User: The target is the transposase IS30-like HTH domain-containing protein from Eubacteriales.

Target sequence: MENKEKKTKHTRLKYADRIEIQRLIEEGCTKTEIAEKIGVHFSTIYREIIRGGTPYSADEAQRRLTGE

Starting minibinder: SPSNKEESLAFIAFAYLIINGKISRKRGREIAEEILGKTQDVKEFFSESRSDLERLLKSVEEDPLSEKDERDYQRALNRIKALIN

The two are predicted to dock like this:
């Protein structure tokens, strides 16, 4: 039986999560793989990548979430 | 090739069109493969359940795109609509 795990983590990402997302993007992981590795729903990763800009920046994503 | 942000905006547009019945899932995947390529991200996105696509759309309602990102989203949406025909 395929062991497909639902998200168990809060959807609110911490800075450490954003650093890991940045690393995984640089490694070429798919957005679904990133969501699984971080433990969040894939929609959270899609919204995060948009927040983080081009290229994705953990610092930019964190700044936009908390304001200036 | 399109950036991860551009792909993410396009996938939100595909979710919108599928959930609102404007394209079939099959036709959406065909268009996505044409504009984004036959990538693993495309394969995985079009495998997501209807409820997960609805959750994606709800996340955009609850945390709206900036004005700049909204313009980029609308551009992606219009490009996709032009291919539905």

Every structure and every effect on binding here is a computed prediction, not a measurement.

Binder S8 and F11, in helix 1, rest against target I50 and Y46, respectively. Should I expect S8→E + F11→I to leave binding intact, or change it?

Model: Change it, much for the worse: the prediction gives no reliable bound arrangement. A charge beside target I50 or the loss of a ring against Y46 could be responsible. The starting design remains the incumbent, the best so far, on which the next mutant is built.

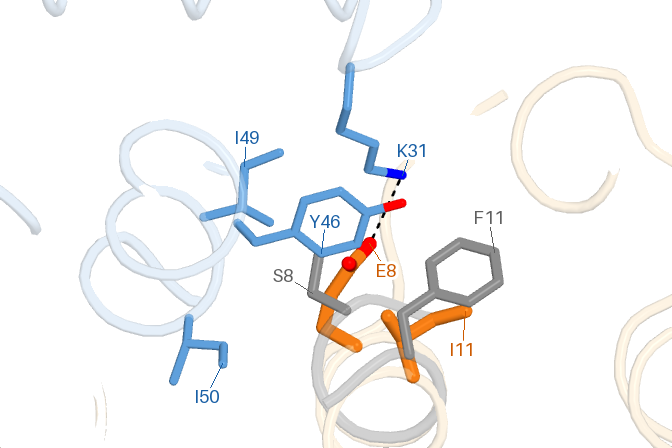
S8→E + F11→I near target Y46 and I50, with old side chains gray, new ones orange and target residues blue. Each close-up shows one of several predicted models, with close polar atoms joined by dashes; only those that persist from model to model count as bonds in the text.

User: Binder E7 forms a salt bridge with target K31, and F11 meets target Y46. Evaluate E7→R + F11→Y against the incumbent.

Model: It probably underperforms badly, and its placement is uncertain. Arginine may repel target K31, while tyrosine's hydroxyl may lack a partner.

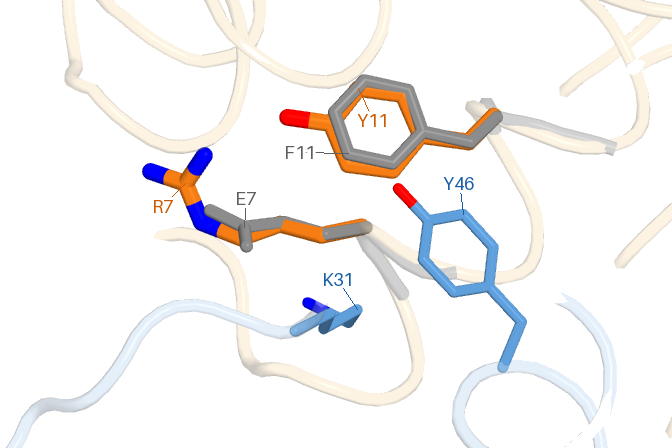
E7→R + F11→Y near target K31 and Y46.

User: Binder S8 and D69 touch target I50, and binder V60 grazes target R47. Where does S8→W + V60→W + D69→M stand?

Model: Far behind the incumbent in predicted binding, with no dependable contacts to inspect. The bulky tryptophans may crowd the target helix.

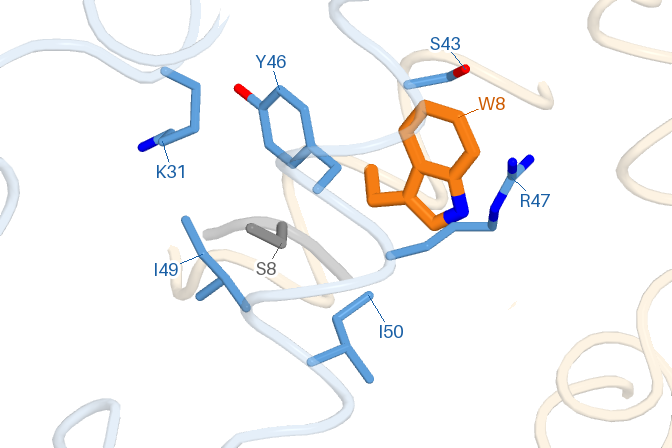
S8→W near target Y46, R47 and I50.

User: Binder D41 pairs with target K31, D52 hydrogen-bonds to target H41, and D63 pairs with target R47 and R51. Does D41→Y + D52→S + D63→Y weaken or strengthen the grip?

Model: It is predicted to weaken it greatly, leaving no clear binding mode. Removing these acids probably spoils the match to a positively charged surface.

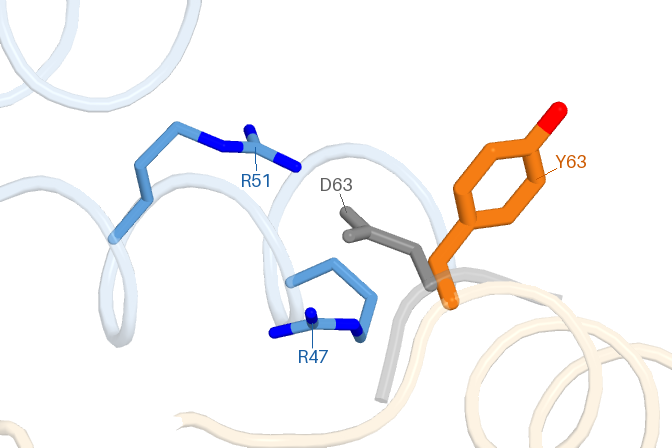
D63→Y near target R47 and R51, overlaid on the earlier design's pose.

User: Binder F11 meets target Y46, E44 hydrogen-bonds to target T30 and T32, and D52 touches target H41 and F42. Will F11→W + E44→Y + D52→Y let the binder engage more strongly?

Model: No, it is expected to engage far less strongly. The complex is poorly defined, perhaps because the larger rings cannot all fit.

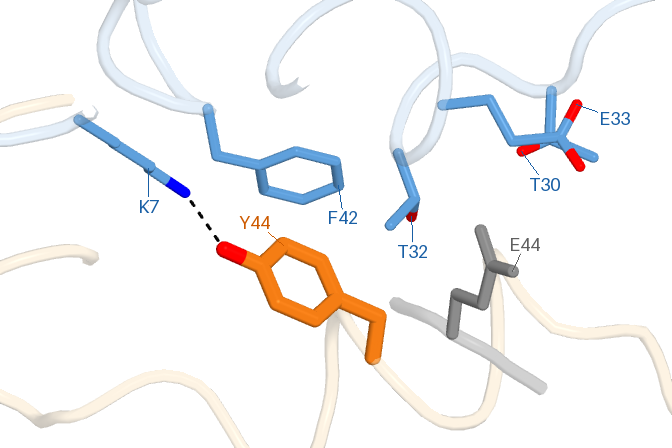
E44→Y near target T30, T32 and E33.

User: Binder D41 holds target K31 by both charge and backbone, while binder R55 lies against target H41. Is D41→S + R55→T a stronger binder?

Model: No, it is predicted to be weaker. T55 still reaches target H41, but S41 only brushes target T30, and binder F45 loses target F42. Letting go of target K31 is a plausible cause, though the replacements are not separated.

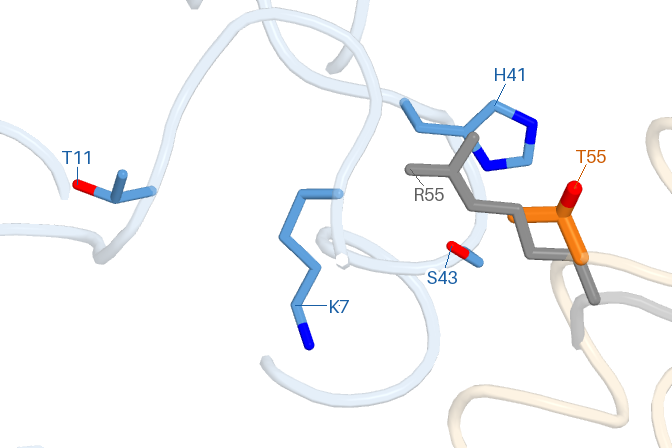
R55→T near target H41 and S43.

User: Binder F45 sits against target F42 and Y46, R55 against target H41, and D69 against target I50. Should I expect F45→L + R55→H + D69→P to preserve binding, or change it?

Model: Change it, with a steep predicted decline and no trustworthy placement. Leucine may cover the aromatic patch poorly, and proline may distort binder helix 5.

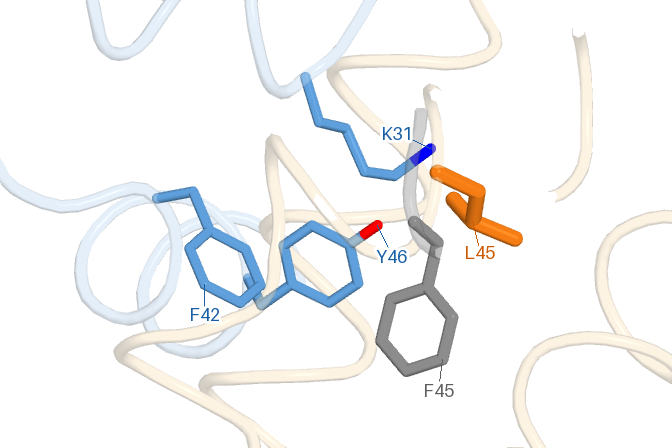
F45→L near target F42 and Y46, overlaid on the earlier design's pose.

User: Binder S3 touches target T54, while F45 and R55 meet the target's aromatic patch and H41. Evaluate S3→F + F45→L + R55→T against the incumbent.

Model: It probably underperforms by a wide margin, with no settled complex. Both mutants containing L45 fare poorly, which suggests that the ring matters, but both also alter R55.

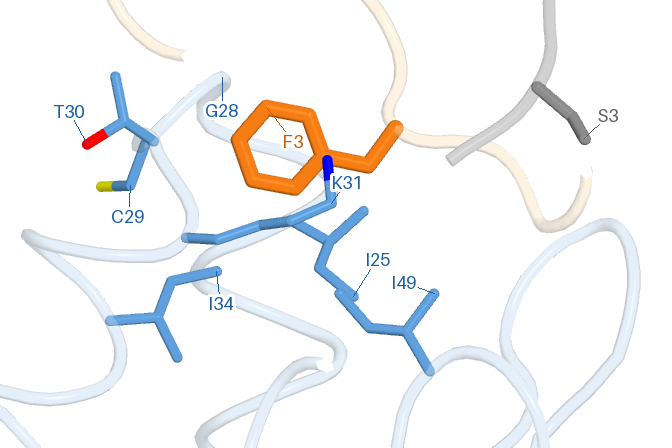
S3→F near target I25, K31 and I49, overlaid on the earlier design's pose.

User: Binder F11 contacts target Y46, and the binder acids D41 and D63 pair with target K31, R47 and R51. Where does F11→W + D41→N + D63→N stand?

Model: Far behind the incumbent, as computed, and its contacts are unreliable. Asparagine keeps aspartate's size without its charge, so lost salt bridges may be to blame, as may tryptophan's bulk.

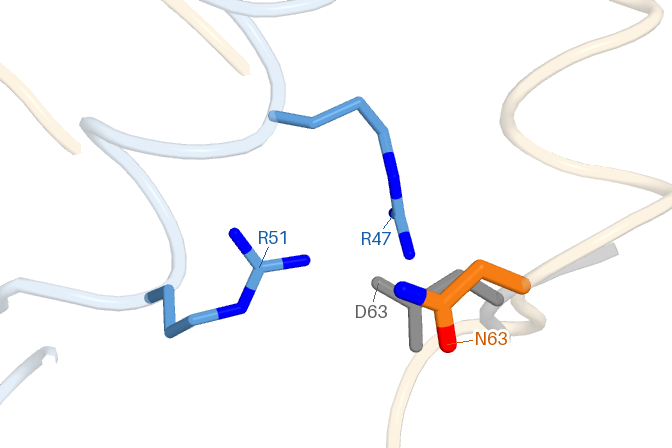
D63→N near target R47 and R51.

User: Binder I12 and L53 just skim target I50 and F42, respectively, and D52 bonds to target H41. Does I12→N + D52→A + L53→A weaken or strengthen the grip?

Model: It weakens the predicted grip sharply, and no convincing complex emerges. Alanine cannot make aspartate's hydrogen bond, and losing I12 and L53 may loosen the binder's own hydrophobic core.

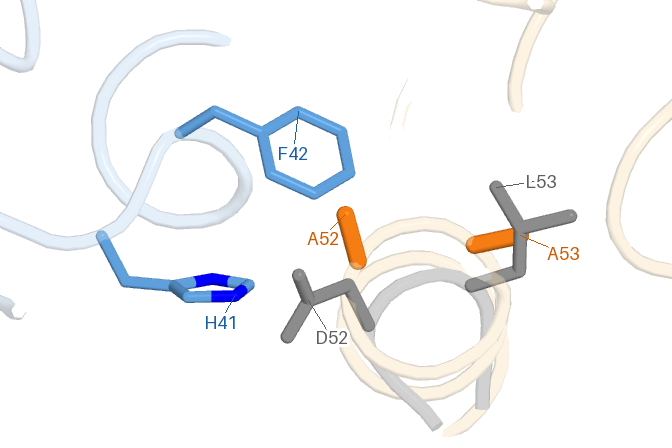
D52→A + L53→A near target H41 and F42, overlaid on the earlier design's pose.

User: Binder E48, in a loop, leans on target F42. Will E48→Y let the binder engage more strongly?

Model: Yes, more strongly, according to the prediction. Y48 keeps the contact with target F42 and adds a hydrogen bond to target T32. Tyrosine probably suits this spot by offering a ring to one neighbor and a hydroxyl to the other. Elsewhere, the backbone of binder P64 bonds to target R47, while F45 loses target F42. This mutant becomes the incumbent.

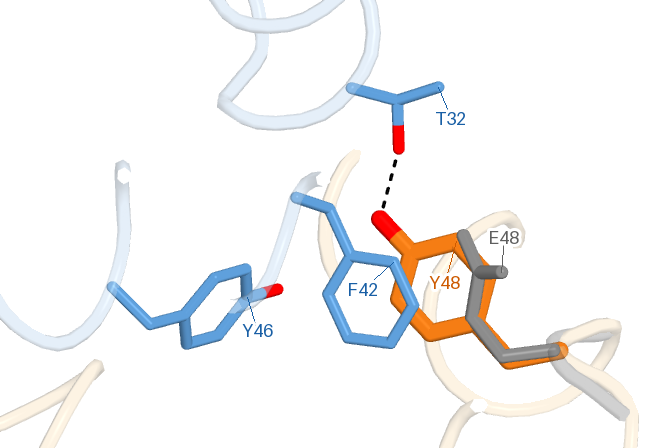
E48→Y near target T32, F42 and Y46.

User: Binder K5 touches target I50 and G53 near the like-charged R64. Binder S8 meets target I50, and E44 bonds to target T30 and T32 near the acidic E33. Is K5→R + S8→A + E44→S a stronger binder?

Model: Yes, it is modelled as stronger. A8 nestles against both target Y46 and I50, R5 retains only target G53, and S44 hardly reaches target T32. Binder S59 gains hydrogen bonds to target R47, and F45 shifts from target Y46 to F42. A snug methyl group and less repulsion from target E33 may both help, but neither is isolated. All three replacements join Y48 in the incumbent.

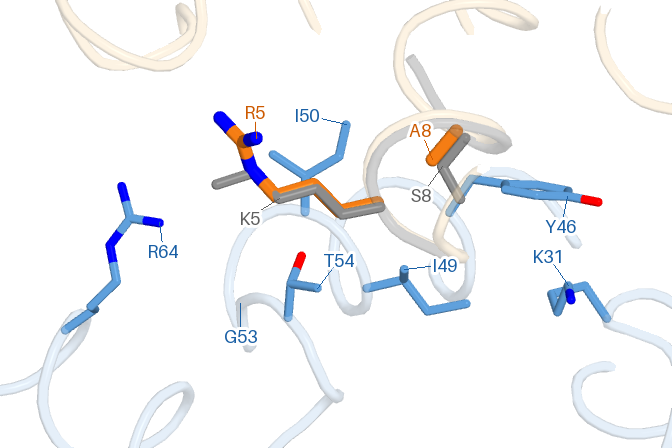
K5→R + S8→A near target Y46, I50, G53 and R64.

User: Binder S44 now just brushes target T32, and R55 rests on target H41. Should I expect S44→N + R55→Y to leave binding intact, or change it?

Model: Change it, for the better, the prediction says. N44 touches and hydrogen-bonds to target T32, while Y55 stays against target H41. Binder R5 gains a bond to the backbone of target I50, though D63 loses target R51 and L65 loses target I50. Asparagine plausibly reaches farther than serine without restoring glutamate's charge. Both replacements carry forward.

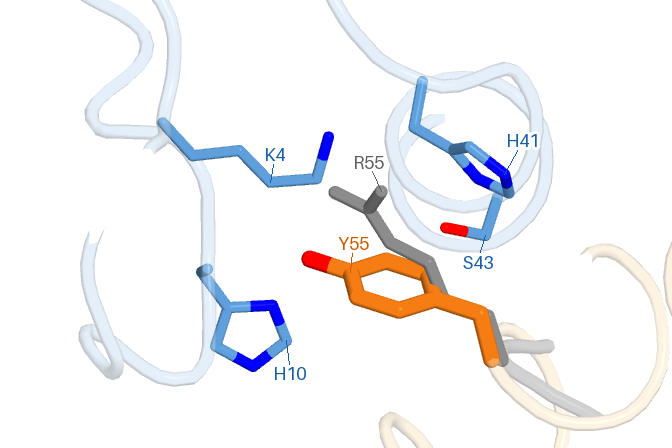
R55→Y near target H41 and S43.

User: Binder A8 fits against target Y46 and I50, and Y48 engages target T32 and F42. Evaluate A8→T + Y48→H against the incumbent.

Model: It probably matches the incumbent, which stays. T8 keeps alanine's contacts and H48 still meets target F42, but neither H48 nor N44 hydrogen-bonds to target T32. New contacts from binder L56 to target F42 and Y46 may compensate.

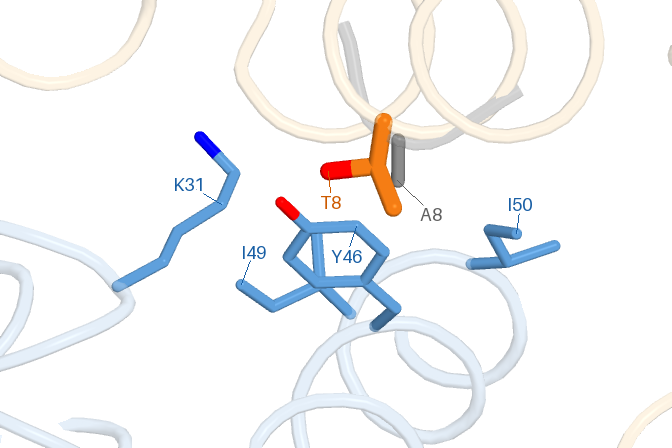
A8→T near target Y46 and I50.

User: Binder Q40 and D41 touch target T30, D41 also holds target K31, and binder E62 has no lasting target contact. Where does Q40→Y + D41→H + E62→D stand?

Model: Far behind the incumbent in computed binding. Y40 and H41 still touch target T30, and D62 stays clear, but position 41 loses its salt bridge and hydrogen bond to target K31. Binder A8, N44 and F45 also lose some packing. The result again points toward D41, without isolating it.

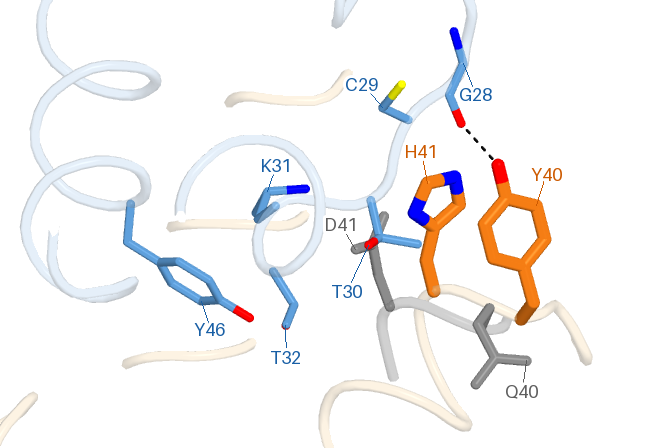
Q40→Y + D41→H near target T30, K31 and T32.

User: Binder Y55 lies against target H41. Does the reversal Y55→R weaken or strengthen the grip?

Model: Neither: the predicted grip is essentially unchanged, and the incumbent keeps Y55. R55 also touches target H41. Binder D63 regains target R51 and L65 regains target I50, while R5 loses its bond to the target backbone. Since tyrosine appears dispensable here, S44→N probably supplies most of the gain from their joint introduction.

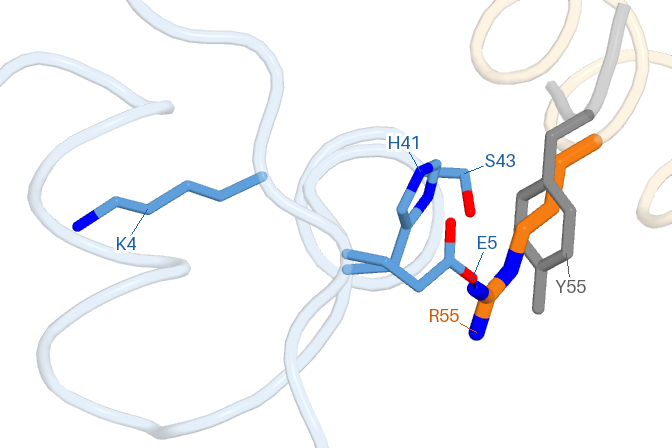
Y55→R near target H41 and S43.

User: Binder R5 bonds to the backbone of target I50 and touches target G53, Q40 meets target T30, and E62 lacks a consistent partner. Will R5→V + Q40→K + E62→T let the binder engage more strongly?

Model: No, it is expected to engage about as strongly, so the incumbent stands. V5 contacts target I49, I50 and G53, K40 keeps target T30, and T62 stays clear. Added hydrophobic contact may offset the loss of R5's hydrogen bond and of another between binder S66 and target R64.

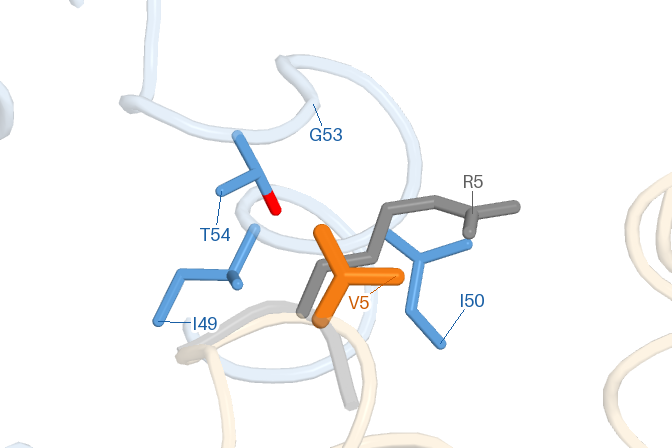
R5→V near target I49, I50 and G53.

User: Which design is best overall?

Model: The one carrying K5→R + S8→A + E44→N + E48→Y + R55→Y. It is predicted to bind far better than the start, with a confidently modelled interface.

Final sequence: SPSNREEALAFIAFAYLIINGKISRKRGREIAEEILGKTQDVKNFFSYSRSDLEYLLKSVEEDPLSEKDERDYQRALNRIKALIN

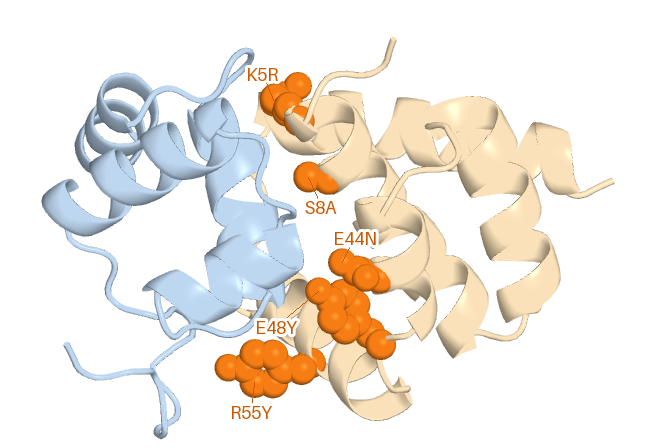
The whole final complex, with the target pale blue, the binder pale orange and side chains that differ from the start as orange spheres.

User: What does this target want from a binder?

Model: The predictions favor acids facing its basic residues: binder E7 and D41 at target K31, D63 at target R47, and D69 at target R64, plus D52 bonding to target H41. They also favor keeping binder F11 and F45 against target Y46 and F42. Every mutant altering these positions falls behind, though always alongside other replacements.

The clearest gain is tyrosine at binder position 48, spanning target F42 and T32. Position 44 appears to suit a neutral hydrogen-bonding side chain such as asparagine, and position 8 a small one, alanine or threonine, against target Y46 and I50. There is more latitude at binder position 5, with arginine or valine, and at 55, with arginine or tyrosine.

The predictions argue against removing the acids that form salt bridges, replacing either interface phenylalanine, or putting bulk or negative charge at binder position 8.